Biochemist: What are the two sequences?

Structural biologist: The target is a transcriptional regulator from Enterobacterales, possibly just one domain: MTELNLLQTQADKAAALLKTLSHTQRLMILCVLIDKPGTEAGELTRISGLSASATSQHLARMKSEGLIEGIREARFIRYHIKNEAIFAVVQTLKNIYCPGE

The starting design is a 94-residue minibinder: SNEEEDEEEVKKLYKEAKRIIAEAEKIAREFKKKGDEESFKKAVGEILKFLAIAVFIDEDKDLSDKEKIKALKFLIKEANKLKKTLEKKLKALS

The predicted pose of the binder on its target:
Amino acid sequence: MTELNLLQTQADKAAALLKTLSHTQRLMILCVLIDKPGTEAGELTRISGLSASATSQHLARMKSEGLIEGIREARFIRYHIKNEAIFAVVQTLKNIYCPGE
Amino acid sequence: SNEEEDEEEVKKLYKEAKRIIAEAEKIAREFKKKGDEESFKKAVGEILKFLAIAVFIDEDKDLSDKEKIKALKFLIKEANKLKKTLEKKLKALS
């Protein structure tokens, strides 16, 4: 496999990832999860300012895509960023647009 | 062993790729400080793409260490080109 073909495969993954992140609402949720790993859906809704239905929909989608994971803790499911590329990309965006945190 | 040397080389190259991308990020922030929003947005897009590619190469379970080395060396070459392009464009704003 040539270097160009290897990079094309990874570039396709990167494009898919960035397309997934092109939702402002998903970025807001992920920014909260970077600051507070283990945040549950109700708190994510309150902090992000999204509706409960929008929060639930995005969490389900991102979980099914392997970007986040939910860990049951008593009556709550607490969410964590699972994908290292998501973590790196969102942290960089956060640093660029929300400096000083 | 050769396998340990390749694994260490992957780690070294991955760190180098991330260092160059971080340097490009610092340059991109200067566009924002100077009010060149178009250059800023373009630079951020490229930086995020390079960053995601670096992480995907590093964590790939199907690539051998030798394949990762080849891909990371090529990525580093392209990241250096990006950094130089951004530096030249930033200097032109003075």

Biochemist: Where do they meet?

Structural biologist: Mainly the binder's second and third helices cover two largely helical target stretches, Glu3 to Leu18 and Asn83 to Pro99. All structures and binding changes here are computed, not measured.

Biochemist: What does L51T do to the binder?

Structural biologist: Leu51, in helix 2, rests against target Ala88. With threonine, predicted affinity increases, making this the best design so far. Thr51 also reaches target Val89, and helix 1 gains contacts, so the smaller side chain may allow closer seating.

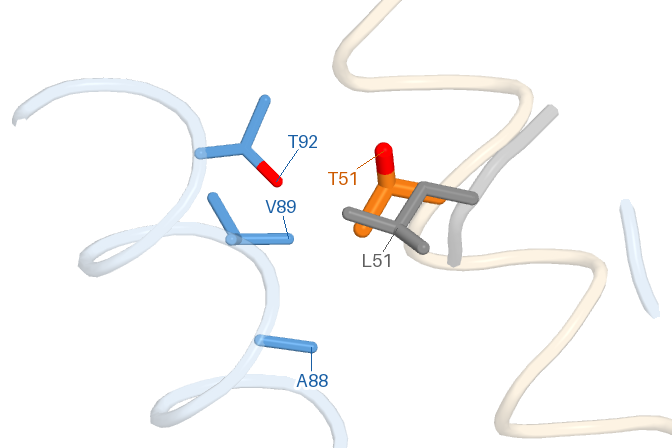
L51T beside target Ala88, Val89 and Thr92, with the old side chain gray, the new one orange and target residues blue. Dashes in these pictures mark polar contacts in a single prediction; the description keeps to bonds found in a majority of the models.

Biochemist: And adding E25F+A52F+F56N?

Structural biologist: Glu25, in helix 1, touches target Thr92 and Ile96. In helix 2, Ala52 meets target Ala14, while Phe56 covers Gln10, Lys13, Ala14, Leu17 and Ala85. Predicted binding is far weaker, with no reliable complex. Crowding at 52 or losing the ring at 56 could be responsible.

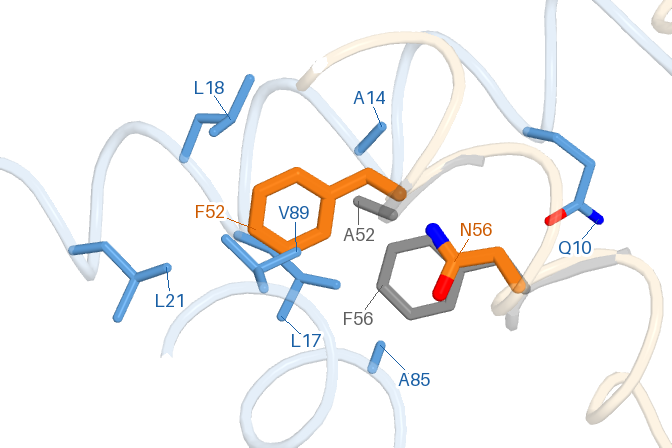
A52F and F56N near target Gln10, Ala14, Leu17 and Ala85.

Biochemist: What about K32A+L48E+V55A?

Structural biologist: Lys32 grazes target Tyr97. Along helix 2, Leu48 lies against target Leu18, Thr92 and Leu93, and Val55 against Glu84 and Ala85. The combination is predicted to be very damaging, and its placement is uncertain. Burying a charge among leucines is a plausible cause.

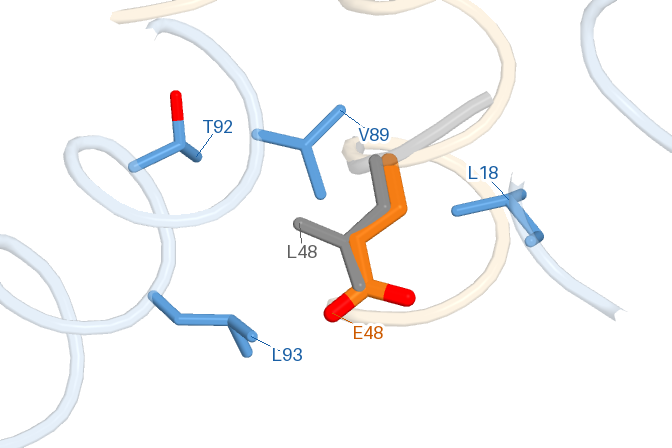
L48E, laid onto the earlier design's pose, near target Leu18, Val89, Thr92 and Leu93.

Biochemist: How does I53N+I57S fare?

Structural biologist: Both helix 2 isoleucines touch target Gln10, and Ile53 also meets Ala11. Predicted affinity decreases. Asn53 hydrogen-bonds to the backbone of target Ala11, but Ser57 hardly reaches Gln10. The new bond apparently cannot repay the lost nonpolar packing.

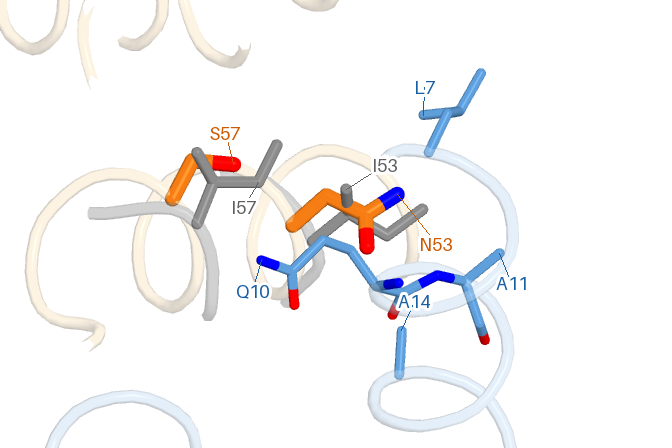
I53N and I57S beside target Gln10 and Ala11.

Biochemist: And I47Q+I57L+A71I?

Structural biologist: Ile47 contacts target Ile96, Ile57 contacts Gln10, and Ala71, in helix 3, brushes Leu6 and Leu7. This variant is predicted to bind much worse. Without a dependable binding arrangement, I cannot single out a cause.

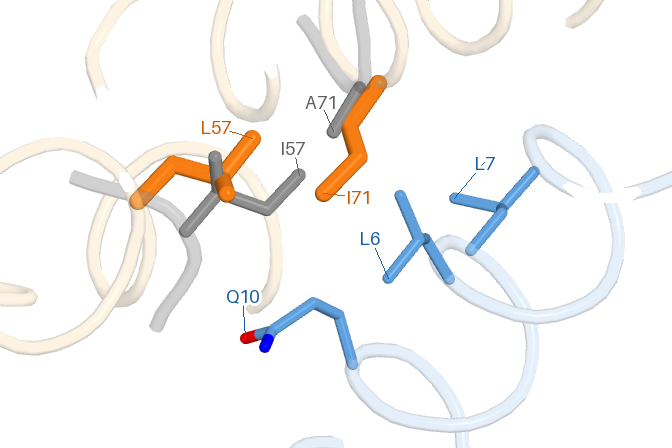
A71I and I57L near target Leu6, Leu7 and Gln10.

Biochemist: What happens with F56Y?

Structural biologist: Phe56 spans target Gln10, Lys13, Ala14, Leu17 and Ala85. Tyrosine is predicted to be tolerated, with little change. It touches the same residues, suggesting either ring fits. The best design so far still carries only L51T.

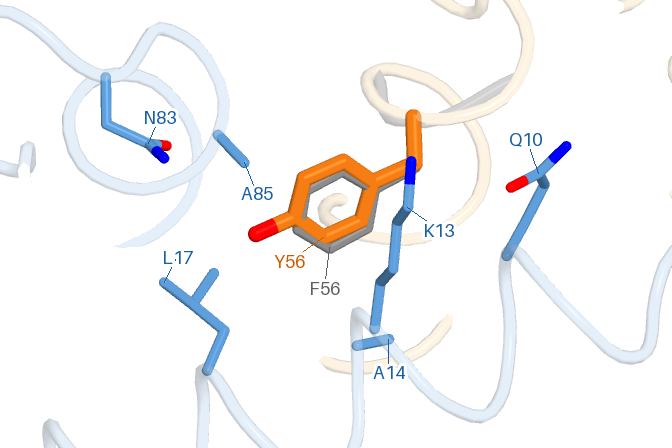
F56Y among target Gln10, Lys13, Ala14, Leu17 and Ala85.

Biochemist: And L48F+L63Y?

Structural biologist: Leu48 sits against target Leu18, Thr92 and Leu93, while Leu63, in a loop, skims Leu6 and Gln10. Predicted affinity decreases sharply, and no convincing complex emerges. Either ring might be too bulky.

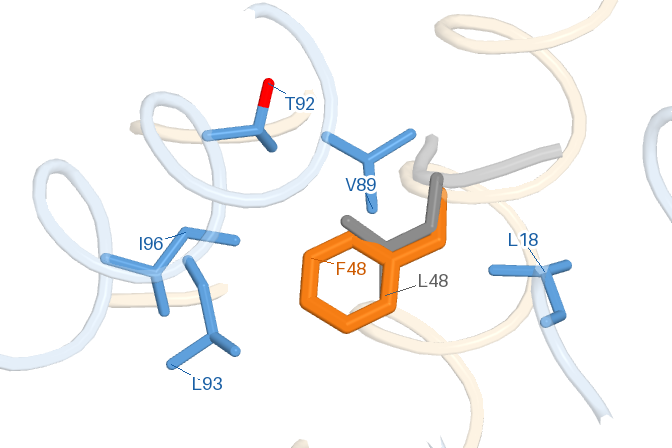
L48F near target Leu18, Val89, Thr92 and Leu93.

Biochemist: What about E25D+L48S+E67T?

Structural biologist: Glu25 meets target Thr92 and Ile96, Leu48 occupies that same leucine-rich patch, and Glu67, in helix 3, grazes target Leu6. These substitutions are predicted to weaken binding greatly, leaving no trustworthy pose. Leucine may offer the right size and hydrophobicity at 48, though it is never replaced alone.

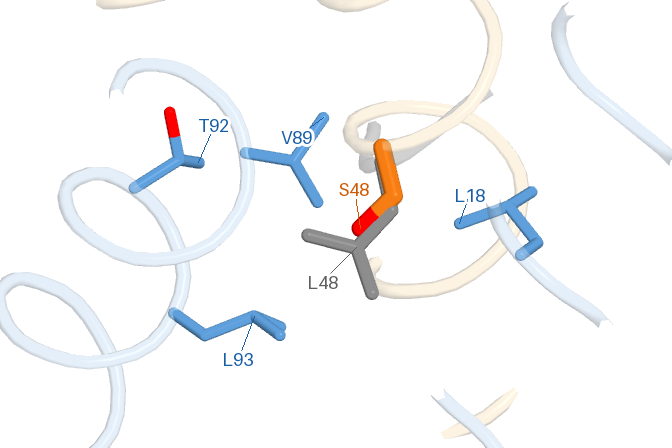
L48S near target Leu18, Val89, Thr92 and Leu93.

Biochemist: How about I53W+I57T+F74W?

Structural biologist: The isoleucines cover target Gln10 and Ala11, and Phe74, in helix 3, covers Glu3, Leu4 and Leu7. Predicted binding is much weaker. Trp53 trades target Ala11 for Leu7, Thr57 scarcely meets Gln10, and Trp74 retains only Leu7. The larger rings seem to fit poorly.

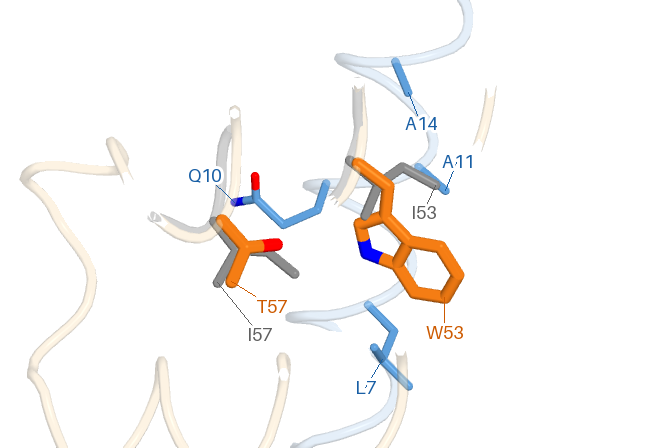
I53W and I57T near target Leu7, Gln10 and Ala11.

Biochemist: And F56Y+L72F?

Structural biologist: Phe56 lies across the target's Gln10 to Leu17 stretch and Ala85, while Leu72, in helix 3, has no lasting target contact. The pair is predicted to be advantageous, and both are kept. Tyr56 loses target Leu17, and Phe72 gains no steady partner, so contacts don't explain it. Since F56Y alone changes little, Phe72 may help through the binder's own packing.

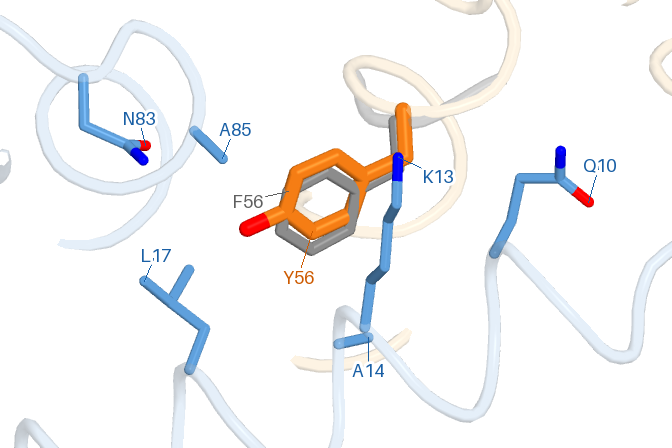
F56Y near target Gln10, Lys13, Ala14, Leu17 and Ala85.

Biochemist: What does D58K+E67Q+A71L do?

Structural biologist: Here Asp58 and Glu67 make no steady target contact, and Ala71 touches target Leu6. Predicted affinity increases, and all three carry forward. Leu71 reaches target Glu3, Leu6 and Leu7, Gln67 brushes Leu6, and Lys58 has no regular partner. Binder Glu25, Thr51 and Tyr56 gain hydrogen bonds to target Asn95, Thr92 and Asn83, respectively. Fuller packing may contribute, but so may the altered charge.

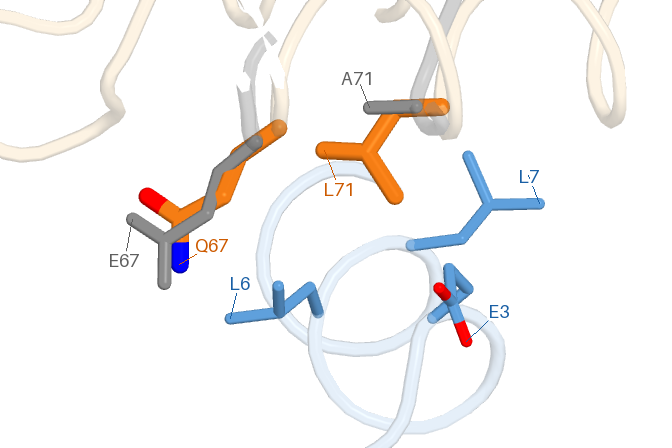
A71L and E67Q beside target Glu3, Leu6 and Leu7.

Biochemist: And E25G+I53R+L71E?

Structural biologist: Glu25 contacts target Thr92, Asn95 and Ile96; Ile53 meets Gln10 and Ala11; Leu71 covers Glu3, Leu6 and Leu7. The variant is predicted to bind far worse. Gly25 only grazes target Ile96, Arg53 keeps just Gln10, and Glu71 just Leu6. Lost packing and charges on nonpolar surfaces probably both hurt.

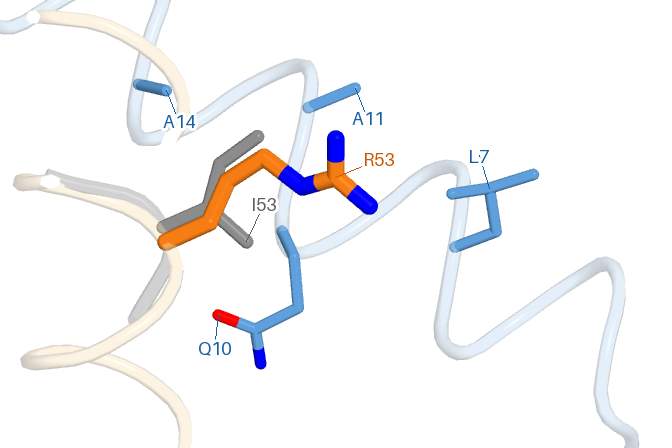
I53R near target Leu7, Gln10, Ala11 and Ala14.

Biochemist: What about K70R+L71V+F74L?

Structural biologist: In helix 3, Lys70 forms a salt bridge with target Glu3, Leu71 touches Glu3, Leu6 and Leu7, and Phe74 now touches only Leu7. Predicted binding is stronger, so this becomes the best design so far. Arg70 keeps the bridge, Val71 holds target Leu6 and Leu7, and Leu74 reaches Glu3, Leu4 and Leu7. Binder Leu75 also gains target Leu7, suggesting that smaller aliphatic side chains let the helices nest better.

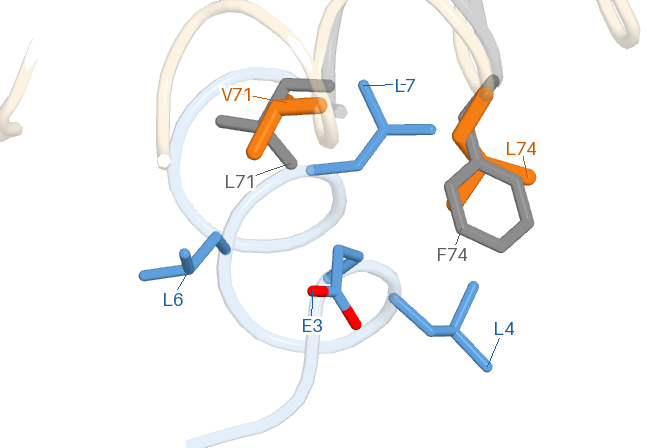
L71V and F74L against target Glu3, Leu4, Leu6 and Leu7.

Biochemist: And I57S alone?

Structural biologist: Ile57 leans on target Gln10. Serine is predicted to be very damaging. It hydrogen-bonds to Gln10, but binder Tyr56 loses that residue, and the hydrogen bonds to target Thr92 and Asn95 disappear. Isoleucine's shape may steady the wider interface.

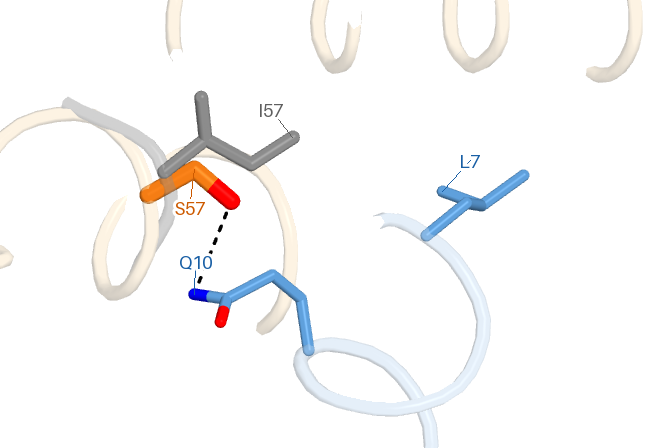
I57S beside target Leu7 and Gln10.

Biochemist: How does E7K+R70A+V71L fare?

Structural biologist: Binder Glu7 has no persistent target contact, Arg70 pairs with target Glu3, and Val71 touches Leu6 and Leu7. Predicted affinity is about unchanged, and the substitutions are not kept. Ala70 loses the salt bridge while Leu71 adds contact with target Glu3, so the bridge may be dispensable or its loss offset.

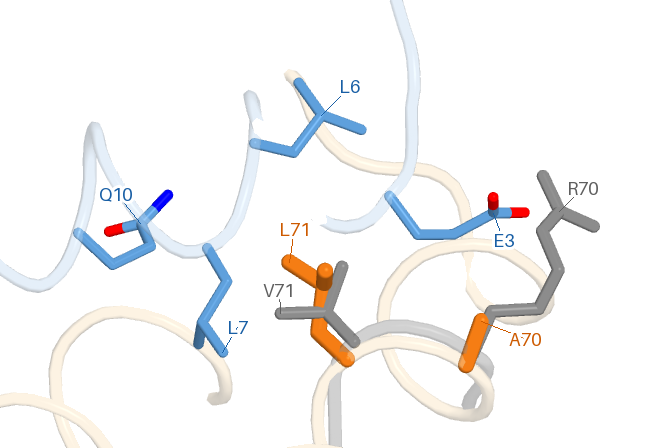
V71L and R70A near target Glu3, Leu6 and Leu7.

Biochemist: And S94N?

Structural biologist: Ser94 ends the binder, without steady target contact. Predicted binding is essentially the same, and the serine stays. Asparagine finds no partner either, which probably explains it.

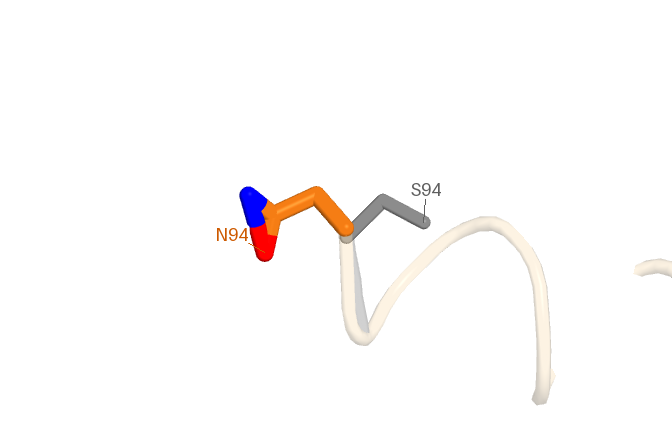
S94N, with no target residue close enough to be drawn.

Biochemist: Which design is best overall?

Structural biologist: The one carrying L51T+F56Y+D58K+E67Q+K70R+L71V+L72F+F74L, with position 71 going from alanine through leucine to valine. It is predicted to bind far better than the start, with a confidently modelled interface.

Its sequence is: SNEEEDEEEVKKLYKEAKRIIAEAEKIAREFKKKGDEESFKKAVGEILKFTAIAVYIKEDKDLSDKQKIRVFKLLIKEANKLKKTLEKKLKALS

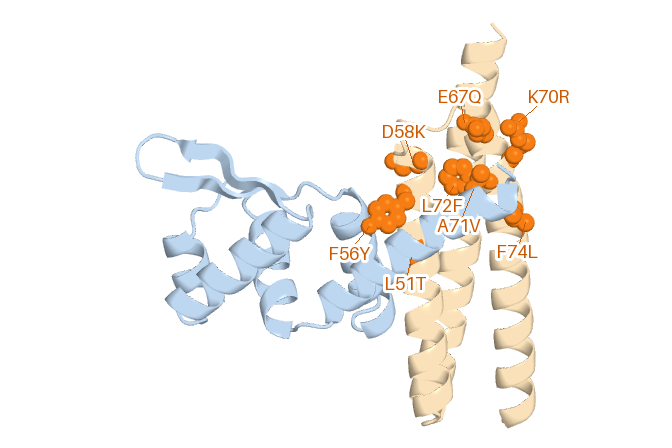
The final complex, with the target pale blue, the binder pale orange and side chains that differ from the start as orange spheres.

Biochemist: So what does this target want from a binder?

Structural biologist: The predictions favor a closely fitted nonpolar face. On binder helix 2, that means leucine at 48 against target Leu18 and Leu93, threonine at 51 by Ala88, Val89 and Thr92, alanine at 52 against Ala14, isoleucines at 53 and 57 around Gln10, and an aromatic ring at 56. Binder Phe40, Val44 and Ile47 cover target Ile96, with Glu25 hydrogen-bonding to Asn95 nearby. On helix 3, valine or leucine at 71 and leucine at 74 suit the target's N-terminal leucines, while the salt bridge from 70 looks optional.

The predictions disfavor serine at 57, even with its hydrogen bond. Less certainly, since those substitutions come in groups, they argue against charged, polar or bulky replacements at 48 and 53, a large ring at 52 or tryptophan at 74, and an acid at 71.